The target was a DUF3006 domain-containing protein from Bacillaceae.

Target sequence: MIKLNVTTHSGDDDIIEVEAYDAKELEDKRNNNELESIAIGDNVYSRIDLKNIKRIREELEQLNEN

Starting nanobody, numbered sequentially along the chain: EVQLLESGGGLVQPGGSLRLSCAASGRTFSIFVTGWFRQAPGKGREFVATIFSSSGSPYYGDSVKGRFTISRDNSKNTAYLQMNSLRAEDTAVYYCAAATYLPTRLREADQYNYWGQGTQVTVSS

Computed backbone of the complex, before any changes:
């Protein structure tokens, strides 16, 4: 699973898990003024309220046992 | 608000090839992914492949990886499934499906909110 941080101008700061992140797809949808809303996973956002949609990279935790 | 129409199914011998088409109409700008599921007699729907509308990034089910290729033509709002090296176990009704949101689990049928009527693919000698 990939974690997305979705923020809005109105103050949302959400973490959403999805199987695939596609920056080009999200960019095109957010720029399409025929859409009033954009749904990401189980969350629905006003398109013009969207601020940032960023992939969160988590570092793999190394096992320190040996 | 989205309609999907499959075509290209038929009867083919083992080892043969077919290309399925899925033409989308209506609010096609709202589609995030278009993909294919299949249902053999007495079985549930199995994920085959899906593709993102803008990026064209494809995703495949394990049973078809390396044999099937999903693609799309954005000018025609059409997704294609090229099926090569067909086997008897590929026999099924193939359904085109689309999601108008970014799915949490893109390999799961319940994540797709628009469906075609299905096209029969039969692999038999």
């Amino acid at each position: 699973m990939i974690k997305l941080n979705v923020t809005t101008h109105s103050g949302d700061d959400d973490i959403i898990e999805v199987e695939a992140y596609d920056a080009k797809e999200l960019e095109d949808k957010r720029n399409n003024n025929e859409l009033e809303s954009i749904a990401i996973g189980d969350n629905v956002y006003s398109r013009i309220d969207l601020k940032n949609i960023k992939r969160i990279r988590e570092e793999l935790e190394q096992l320190n046992e040996n | 608000e989205v309609q999907l129409l499959e075509s290209g199914g038929g009867l083919v011998q083992p080892g043969g090839s077919l290309r399925l088409s899925c033409a989308a109409s209506g609010r096609t700008f709202s589609i995030f992914v278009t993909g294919w599921f299949r249902q053999a007699p007495g079985k549930g729907r199995e994920f085959v492949a899906t593709i993102f509308s803008s990026s064209g990034s494809p995703y495949y089910g394990d049973s078809v990886k390396g044999r099937f290729t999903i693609s799309r033509d954005n000018s025609k709002n059409t997704a294609y499934l090229q099926m090569n090296s067909l086997r008897a176990e590929d026999t099924a009704v193939y359904y085109c499906a689309a999601a108008t949101y970014l799915p949490t689990r893109l390999r799961e049928a319940d994540q797709y909110n628009y469906w075609g009527q299905g096209t029969q693919v039969t692999v038999s000698s």

All structures here were modeled, and every effect on binding is a prediction, not a measurement.

The first round's binder, carrying F32Y in CDR1, was predicted to underperform the starting design, which remained the current lead. Phe32 had rested against Glu25, Leu26 and Lys29 on a target helix. Tyrosine kept only the contact with Lys29, although the binder's Tyr101 gained one with target Gly41. The added hydroxyl may have been hard to accommodate against the helix.

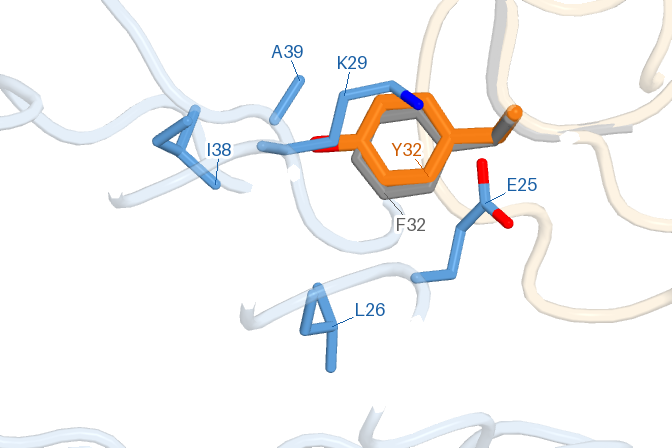
F32Y near target Glu25, Leu26 and Lys29, with the old side chain in gray, the new one in orange and target residues in blue. These views use one predicted model apiece and draw its polar contacts as dashes; the text follows the consensus of the predictions, so the two can differ.

With F32V in round 2, the binder was expected to bind far less readily than the current lead. It could not be placed reliably on the target, so there were no new contacts to compare. Valine is short and branched, and probably could not cover the helix surface that the phenyl ring had spanned.

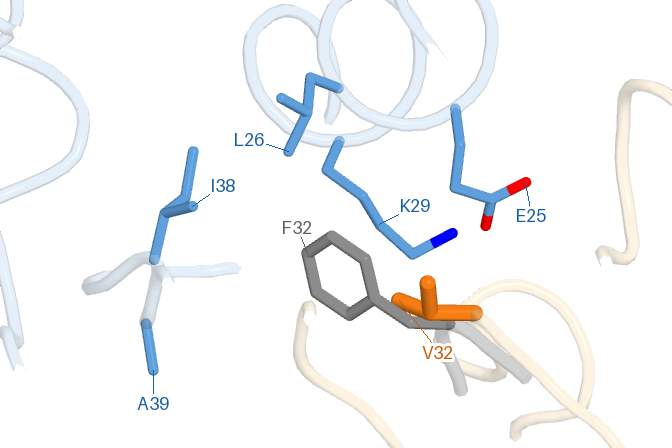
F32V near target Glu25, Leu26 and Lys29.

The binder bearing R27P and S54H, in round 3, was predicted to stick far worse than the current lead. In CDR1, proline gave up Arg27's marginal contact with target Glu34 and Leu35. In CDR2, histidine kept the backbone hydrogen bond to target Glu25 but lost Ser54's hydrogen bond to Asp28 and its contact with Lys24. A small hydroxyl group may suit that spot better than a ring, though neither mutation was tested alone.

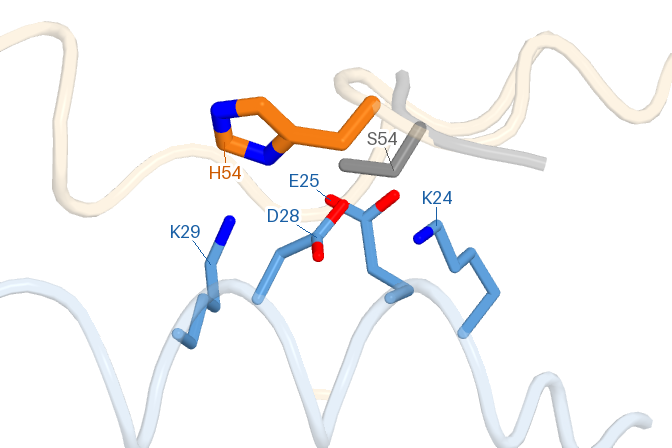
S54H beside target Lys24, Glu25 and Asp28.

Round 4 combined F32Y with S53G in CDR2, and the modeled binding fell short of the current lead's. Glycine preserved the backbone hydrogen bond to target Glu25, while Tyr32 touched target Glu25 and Lys29 but again missed Leu26. Gains elsewhere, including a hydrogen bond from the binder's Ser54 to Glu25, did not rescue the design.

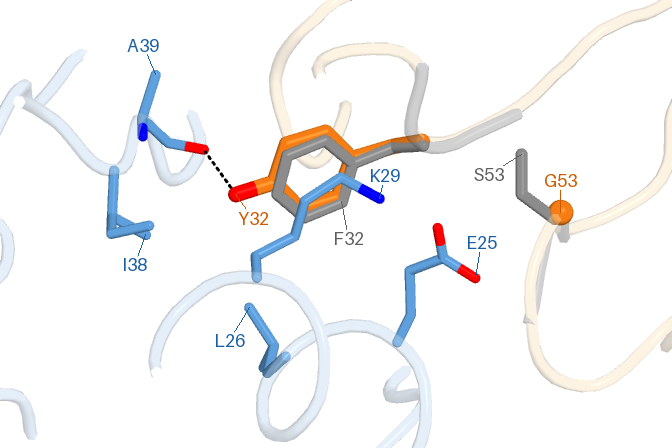
F32Y and S53G with target Glu25, Leu26 and Lys29.

With L106P in CDR3, the round 5 binder was predicted to bind less readily than the current lead. The backbone of Leu106 had formed a hydrogen bond to target Glu19, whereas proline only grazed Glu19 and Ala20. The binder's Leu102 also lost contact with target Val18. Proline has no amide hydrogen to donate and restricts the backbone, which could explain both losses.

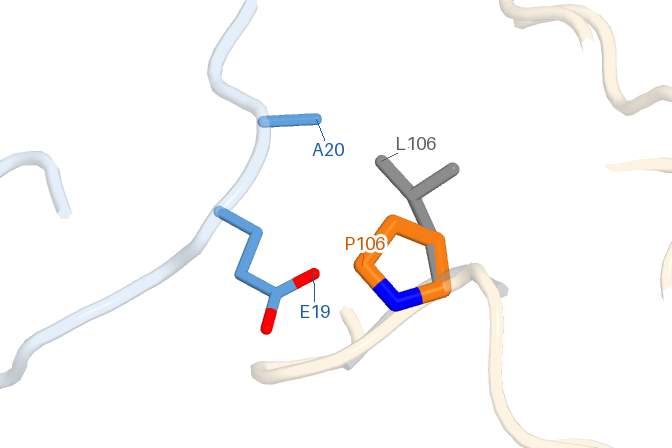
L106P beside target Glu19 and Ala20.

In round 6, the binder bearing F29S and L106P was expected to stick less well than the current lead. Phe29 in CDR1 had lain against Glu34 and Leu35 in a target loop, which the much smaller serine scarcely reached. Pro106 again lacked the hydrogen bond to target Glu19. New contacts with target Val18, Ile38 and Gly41 apparently did not make up for these losses.

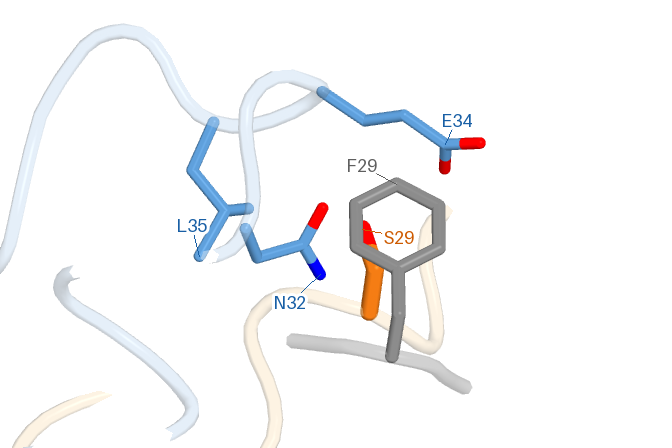
F29S near target Asn32, Glu34 and Leu35.

The round 7 design, carrying P103S and T104I in CDR3, underperformed the current lead by a wide margin in predicted binding. Ser103, like the proline before it, hardly met the target. Ile104 kept the backbone pairing with target Glu19 and added contacts with Gly41 and Asp42. The contacts did not explain the drop, though removing Pro103 may have loosened the loop.

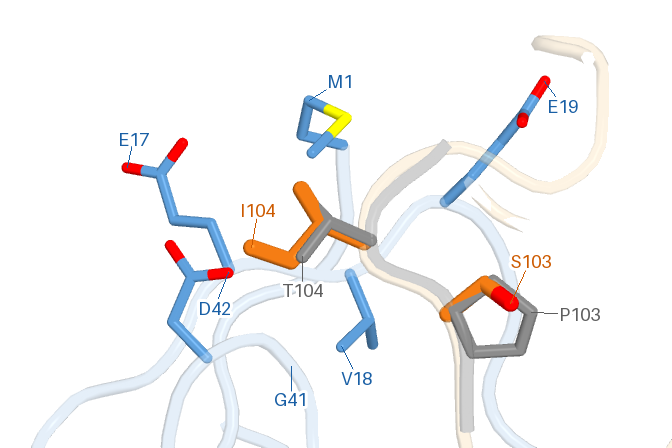
T104I and P103S with target Val18, Glu19, Gly41 and Asp42.

Given Y101E and L106R in round 8, the binder was computed to bind far less readily than the current lead. In CDR3, Tyr101 had leaned on target Ala39 and Leu106 had bonded through its backbone to target Glu19, but the variant had no dependable binding orientation. Two new charges in place of largely nonpolar side chains may have disrupted this region, though their separate effects were unknown.

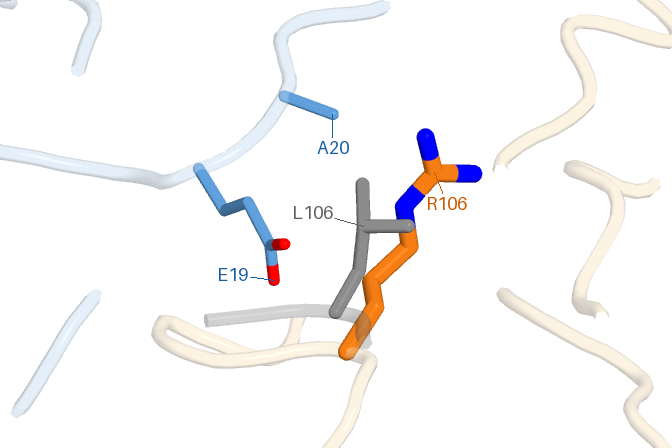
L106R near target Glu19 and Ala20.

The binder bearing T104P, in round 9, was predicted to stick better than the current lead and took its place. Proline retained the backbone hydrogen bond with target Glu19 and added packing against Gly41, although the binder's Phe32 lost touch with target Leu26. Since proline cannot donate such a bond, position 104 presumably accepted it through its carbonyl. The ring may also have steadied CDR3 in a shape suited to the target.

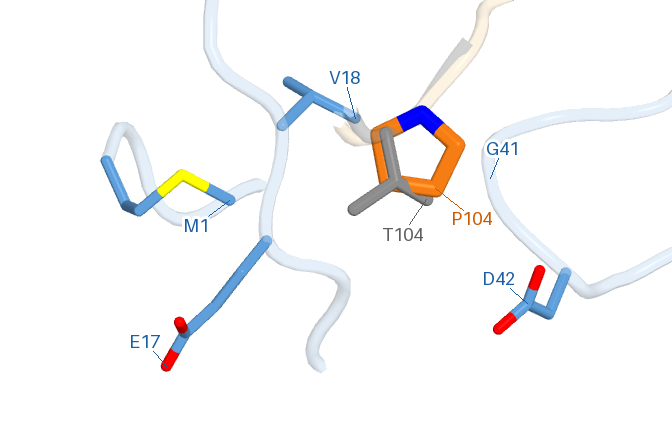
T104P near target Val18, Gly41 and Asp42.

Round 10 added L106N, and the result was predicted to underperform the current lead, which now contained Pro104. Asparagine made the same backbone hydrogen bond to target Glu19 as leucine, so the contacts offered no explanation. A larger, less polar side chain may be preferred here.

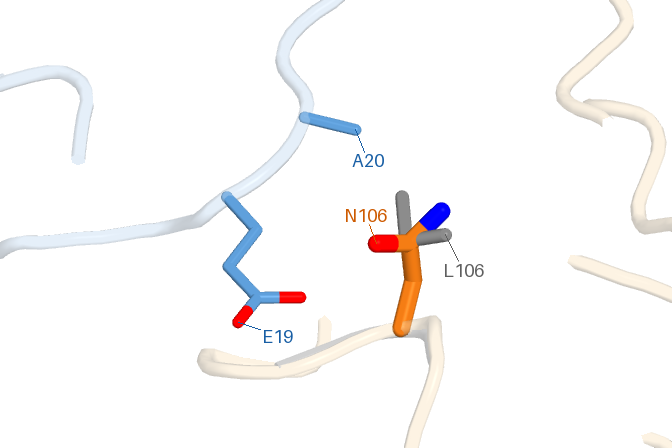
L106N beside target Glu19 and Ala20.

With S53N and S57N in round 11, the binder was expected to bind about as readily as before, and neither mutation was kept. Both CDR2 asparagines did what the serines had done, with Asn53 bonding through its backbone to target Glu25 and Asn57 forming a hydrogen bond to target Asp22. The binder's Ser55 gained a backbone bond to Glu25 without evident benefit.

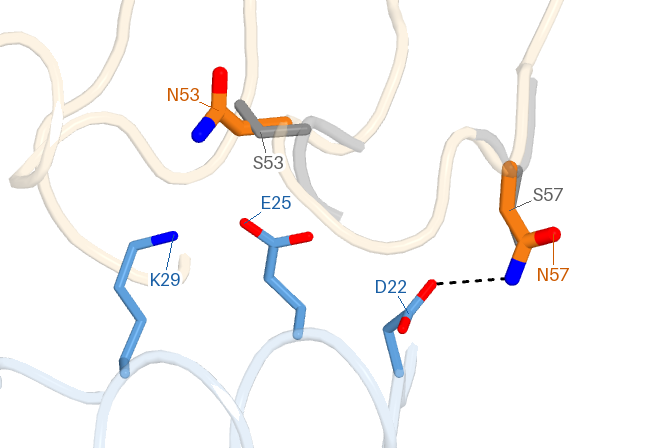
S53N and S57N with target Asp22, Glu25 and Lys29.

In round 12, the binder bearing S55N and L106Y stuck better than the current lead in the prediction, and both mutations were carried forward. Asn55 kept serine's hydrogen bond to target Asp22 and shifted its packing from Lys24 to Asp22. Tyr106 lay against target Glu19 and Ala20, where leucine had supplied a backbone bond.

Elsewhere, the binder's Phe52 reached target Tyr21, and hydrogen bonds formed to target Glu25 and Lys29, while some packing on Leu26 and Asp28 was lost. The broad tyrosine ring plausibly helped, but the gain could only be assigned to the pair.

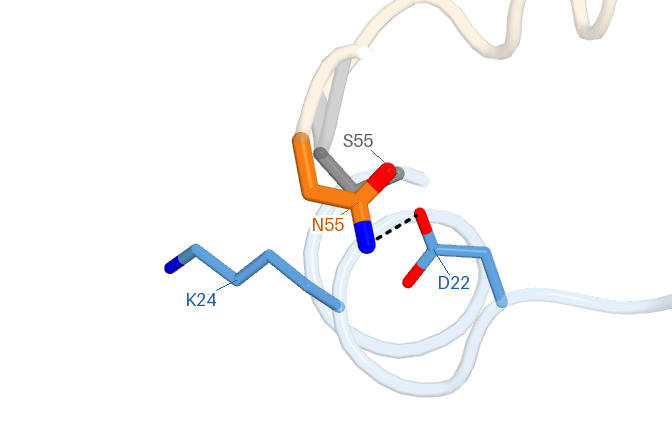
S55N beside target Asp22 and Lys24.

The round 13 design, carrying V33L and S54T, was predicted to outperform the current lead and replaced it. Position 33 in CDR1 made no lasting contact with the target as either residue. Thr54 preserved serine's hydrogen bonds to target Glu25 and Asp28 and restored packing against Asp28, although contacts from the binder's Phe29 to target Lys29 and from its Leu102 to target Tyr21 disappeared. Threonine may have helped by adding a methyl group while keeping the hydroxyl, but an indirect effect of Leu33 could not be excluded.

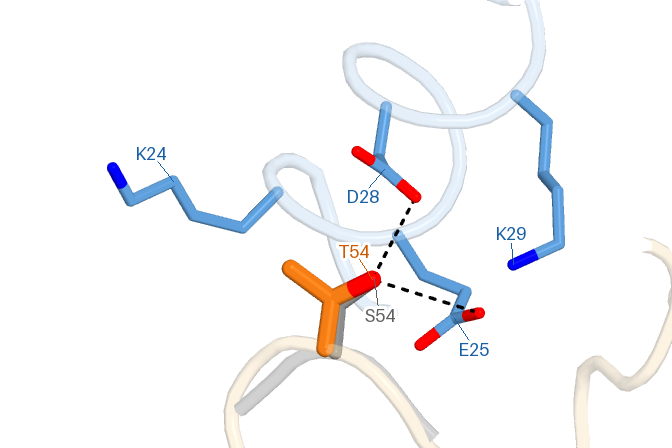
S54T beside target Lys24, Glu25 and Asp28.

With F29L and R107Q in round 14, the binder was modeled as binding far less readily than the current lead. Leu29 only brushed target Glu34 and Leu35, where phenylalanine had packed. In CDR3, neutral glutamine could not maintain Arg107's salt bridge with target Glu19. Either loss could have contributed.

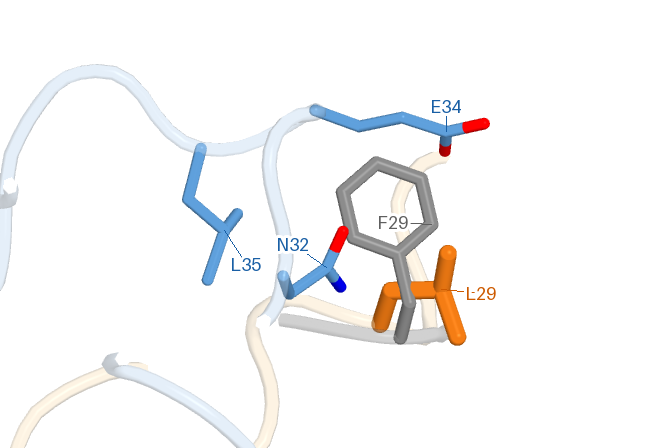
F29L near target Asn32, Glu34 and Leu35.

The binder bearing F29L alone, in round 15, was also predicted to stick far worse than the current lead. Leucine again made only glancing contact around target Glu34, and renewed packing of the binder's Leu102 on target Leu26 did not compensate. This suggested that position 29 needed the reach or flat face of a ring as well as hydrophobicity. It also left the cost of R107Q unresolved.

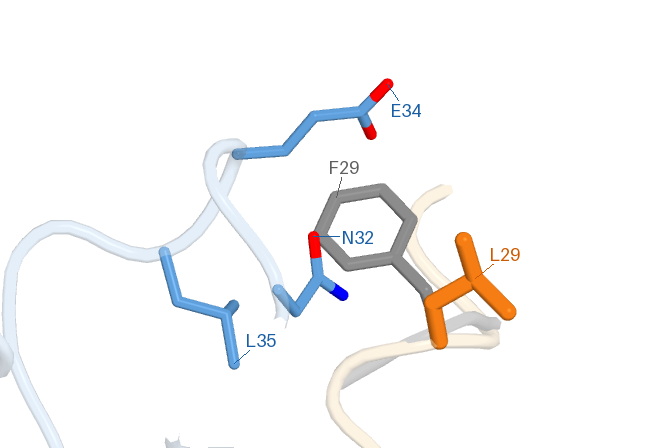
F29L with target Asn32, Glu34 and Leu35.

Round 16 paired F29K with S30Y, and predicted binding fell below the current lead's. The binder's new Lys29 stayed against target Glu34 but lost Leu35. Tyr30, replacing a serine that had hardly touched the target, covered Leu35 and formed a hydrogen bond to the backbone of target Glu36. The neighboring ring may have partly stood in for Phe29, which would fit a smaller setback than with F29L.

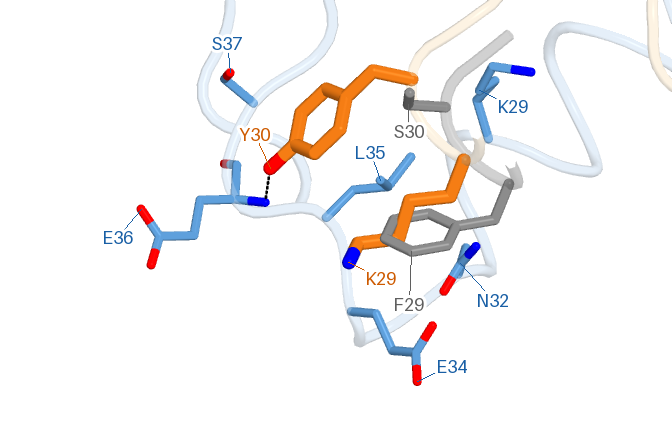
F29K and S30Y near target Glu34, Leu35 and Glu36.

Given T54E and P104F in round 17, the binder was expected to bind far less readily than the current lead. Glu54 gained a salt bridge with target Lys29, but it lost threonine's side-chain hydrogen bonds and brought a negative charge close to target Glu25 and Asp28. Phe104 kept the backbone bond with target Glu19 and spread beyond Gly41 onto Ile16 and Asp42. Charge repulsion and the loss of proline's rigidity were both plausible causes.

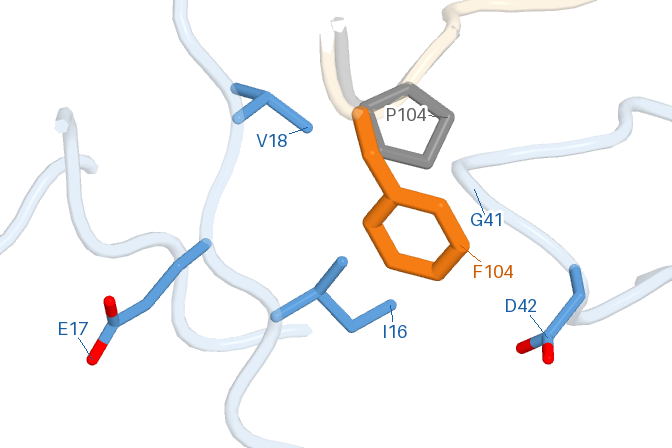
P104F near target Ile16, Gly41 and Asp42.

In round 18, the binder bearing N55W and Y101Q was computed to stick far worse than the current lead. Asn55 had been touching target Lys24, and tryptophan covered both Lys24 and Asp22, while the binder's Thr54 lost its own contact with Lys24. Gln101 still met target Ala39, as tyrosine had. These modest shifts did not account well for so large a drop, which might have reflected crowding in CDR2 or the missing ring in CDR3.

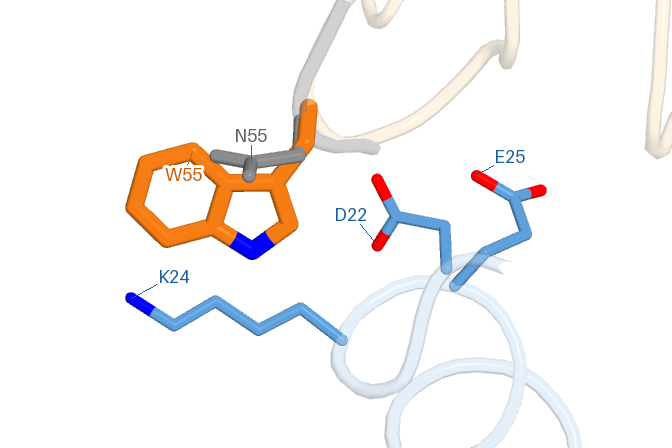
N55W beside target Asp22, Lys24 and Glu25.

The round 19 design, carrying F52L and P104H, was predicted to underperform the current lead by a large margin. Phe52 in CDR2 had spanned target Ala20, Tyr21, Asp22 and Glu25, a surface that leucine only skimmed. His104 retained proline's contacts and added hydrogen bonds to target Glu17 and Asp42. The extra polar bonds apparently could not offset the loss of the aromatic packing, the proline, or both.

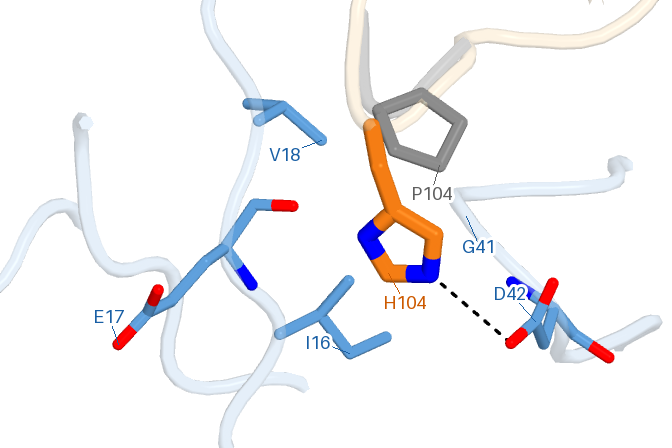
P104H near target Glu17, Gly41 and Asp42.

The best design overall was the lead from round 13, which carried V33L, S54T, S55N, T104P and L106Y. It was predicted to bind far better than the starting nanobody, and its interface was modeled with confidence.

Final sequence: EVQLLESGGGLVQPGGSLRLSCAASGRTFSIFLTGWFRQAPGKGREFVATIFSTNGSPYYGDSVKGRFTISRDNSKNTAYLQMNSLRAEDTAVYYCAAATYLPPRYREADQYNYWGQGTQVTVSS

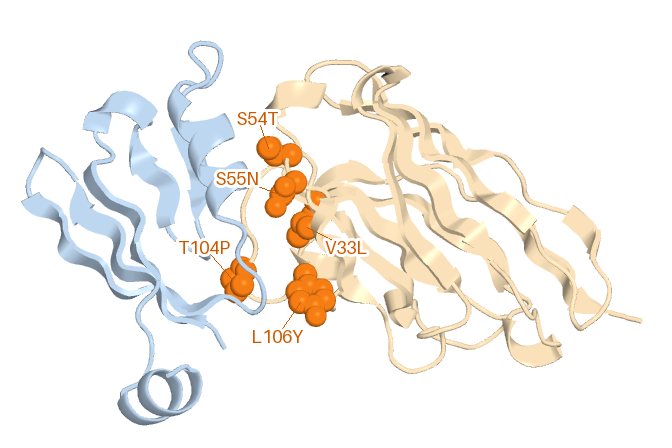
The whole final complex, with the target in pale blue, the binder in pale orange and the side chains that differ from the start as orange spheres.

Overall, the predictions favored a binder with phenylalanine at three positions: 29 against target Glu34 and Leu35, 32 against the helix at Glu25, Leu26 and Lys29, and 52 across Ala20 to Asp22 and Glu25. Single mutations supported the first two, while Phe52 was changed only in a pair, as was Tyr101 over target Ala39. Facing the target's acidic Asp22, Glu25 and Asp28, the preferred CDR2 side chains were small and polar, with threonine at 54, asparagine at 55, and serine or asparagine at 53 and 57.

In CDR3, the favored design used backbone hydrogen bonds from Leu102 to target Ala39 and Gly41, and gathered several residues around target Glu19. Pro104, the only improvement isolated by a single mutation, paired with the Glu19 backbone. In the final model, Tyr106 both packed and formed a backbone bond there, Arg105 lay against it, and Arg107 supplied a salt bridge.

The predictions argued against smaller or nonaromatic residues at binder position 29, tyrosine or valine at 32, and proline or asparagine at 106. With less certainty, because the mutations came in pairs, they also disfavored histidine or a negative charge at 54, bulky residues at 55 or 104, and giving up the rings at 52 and 101.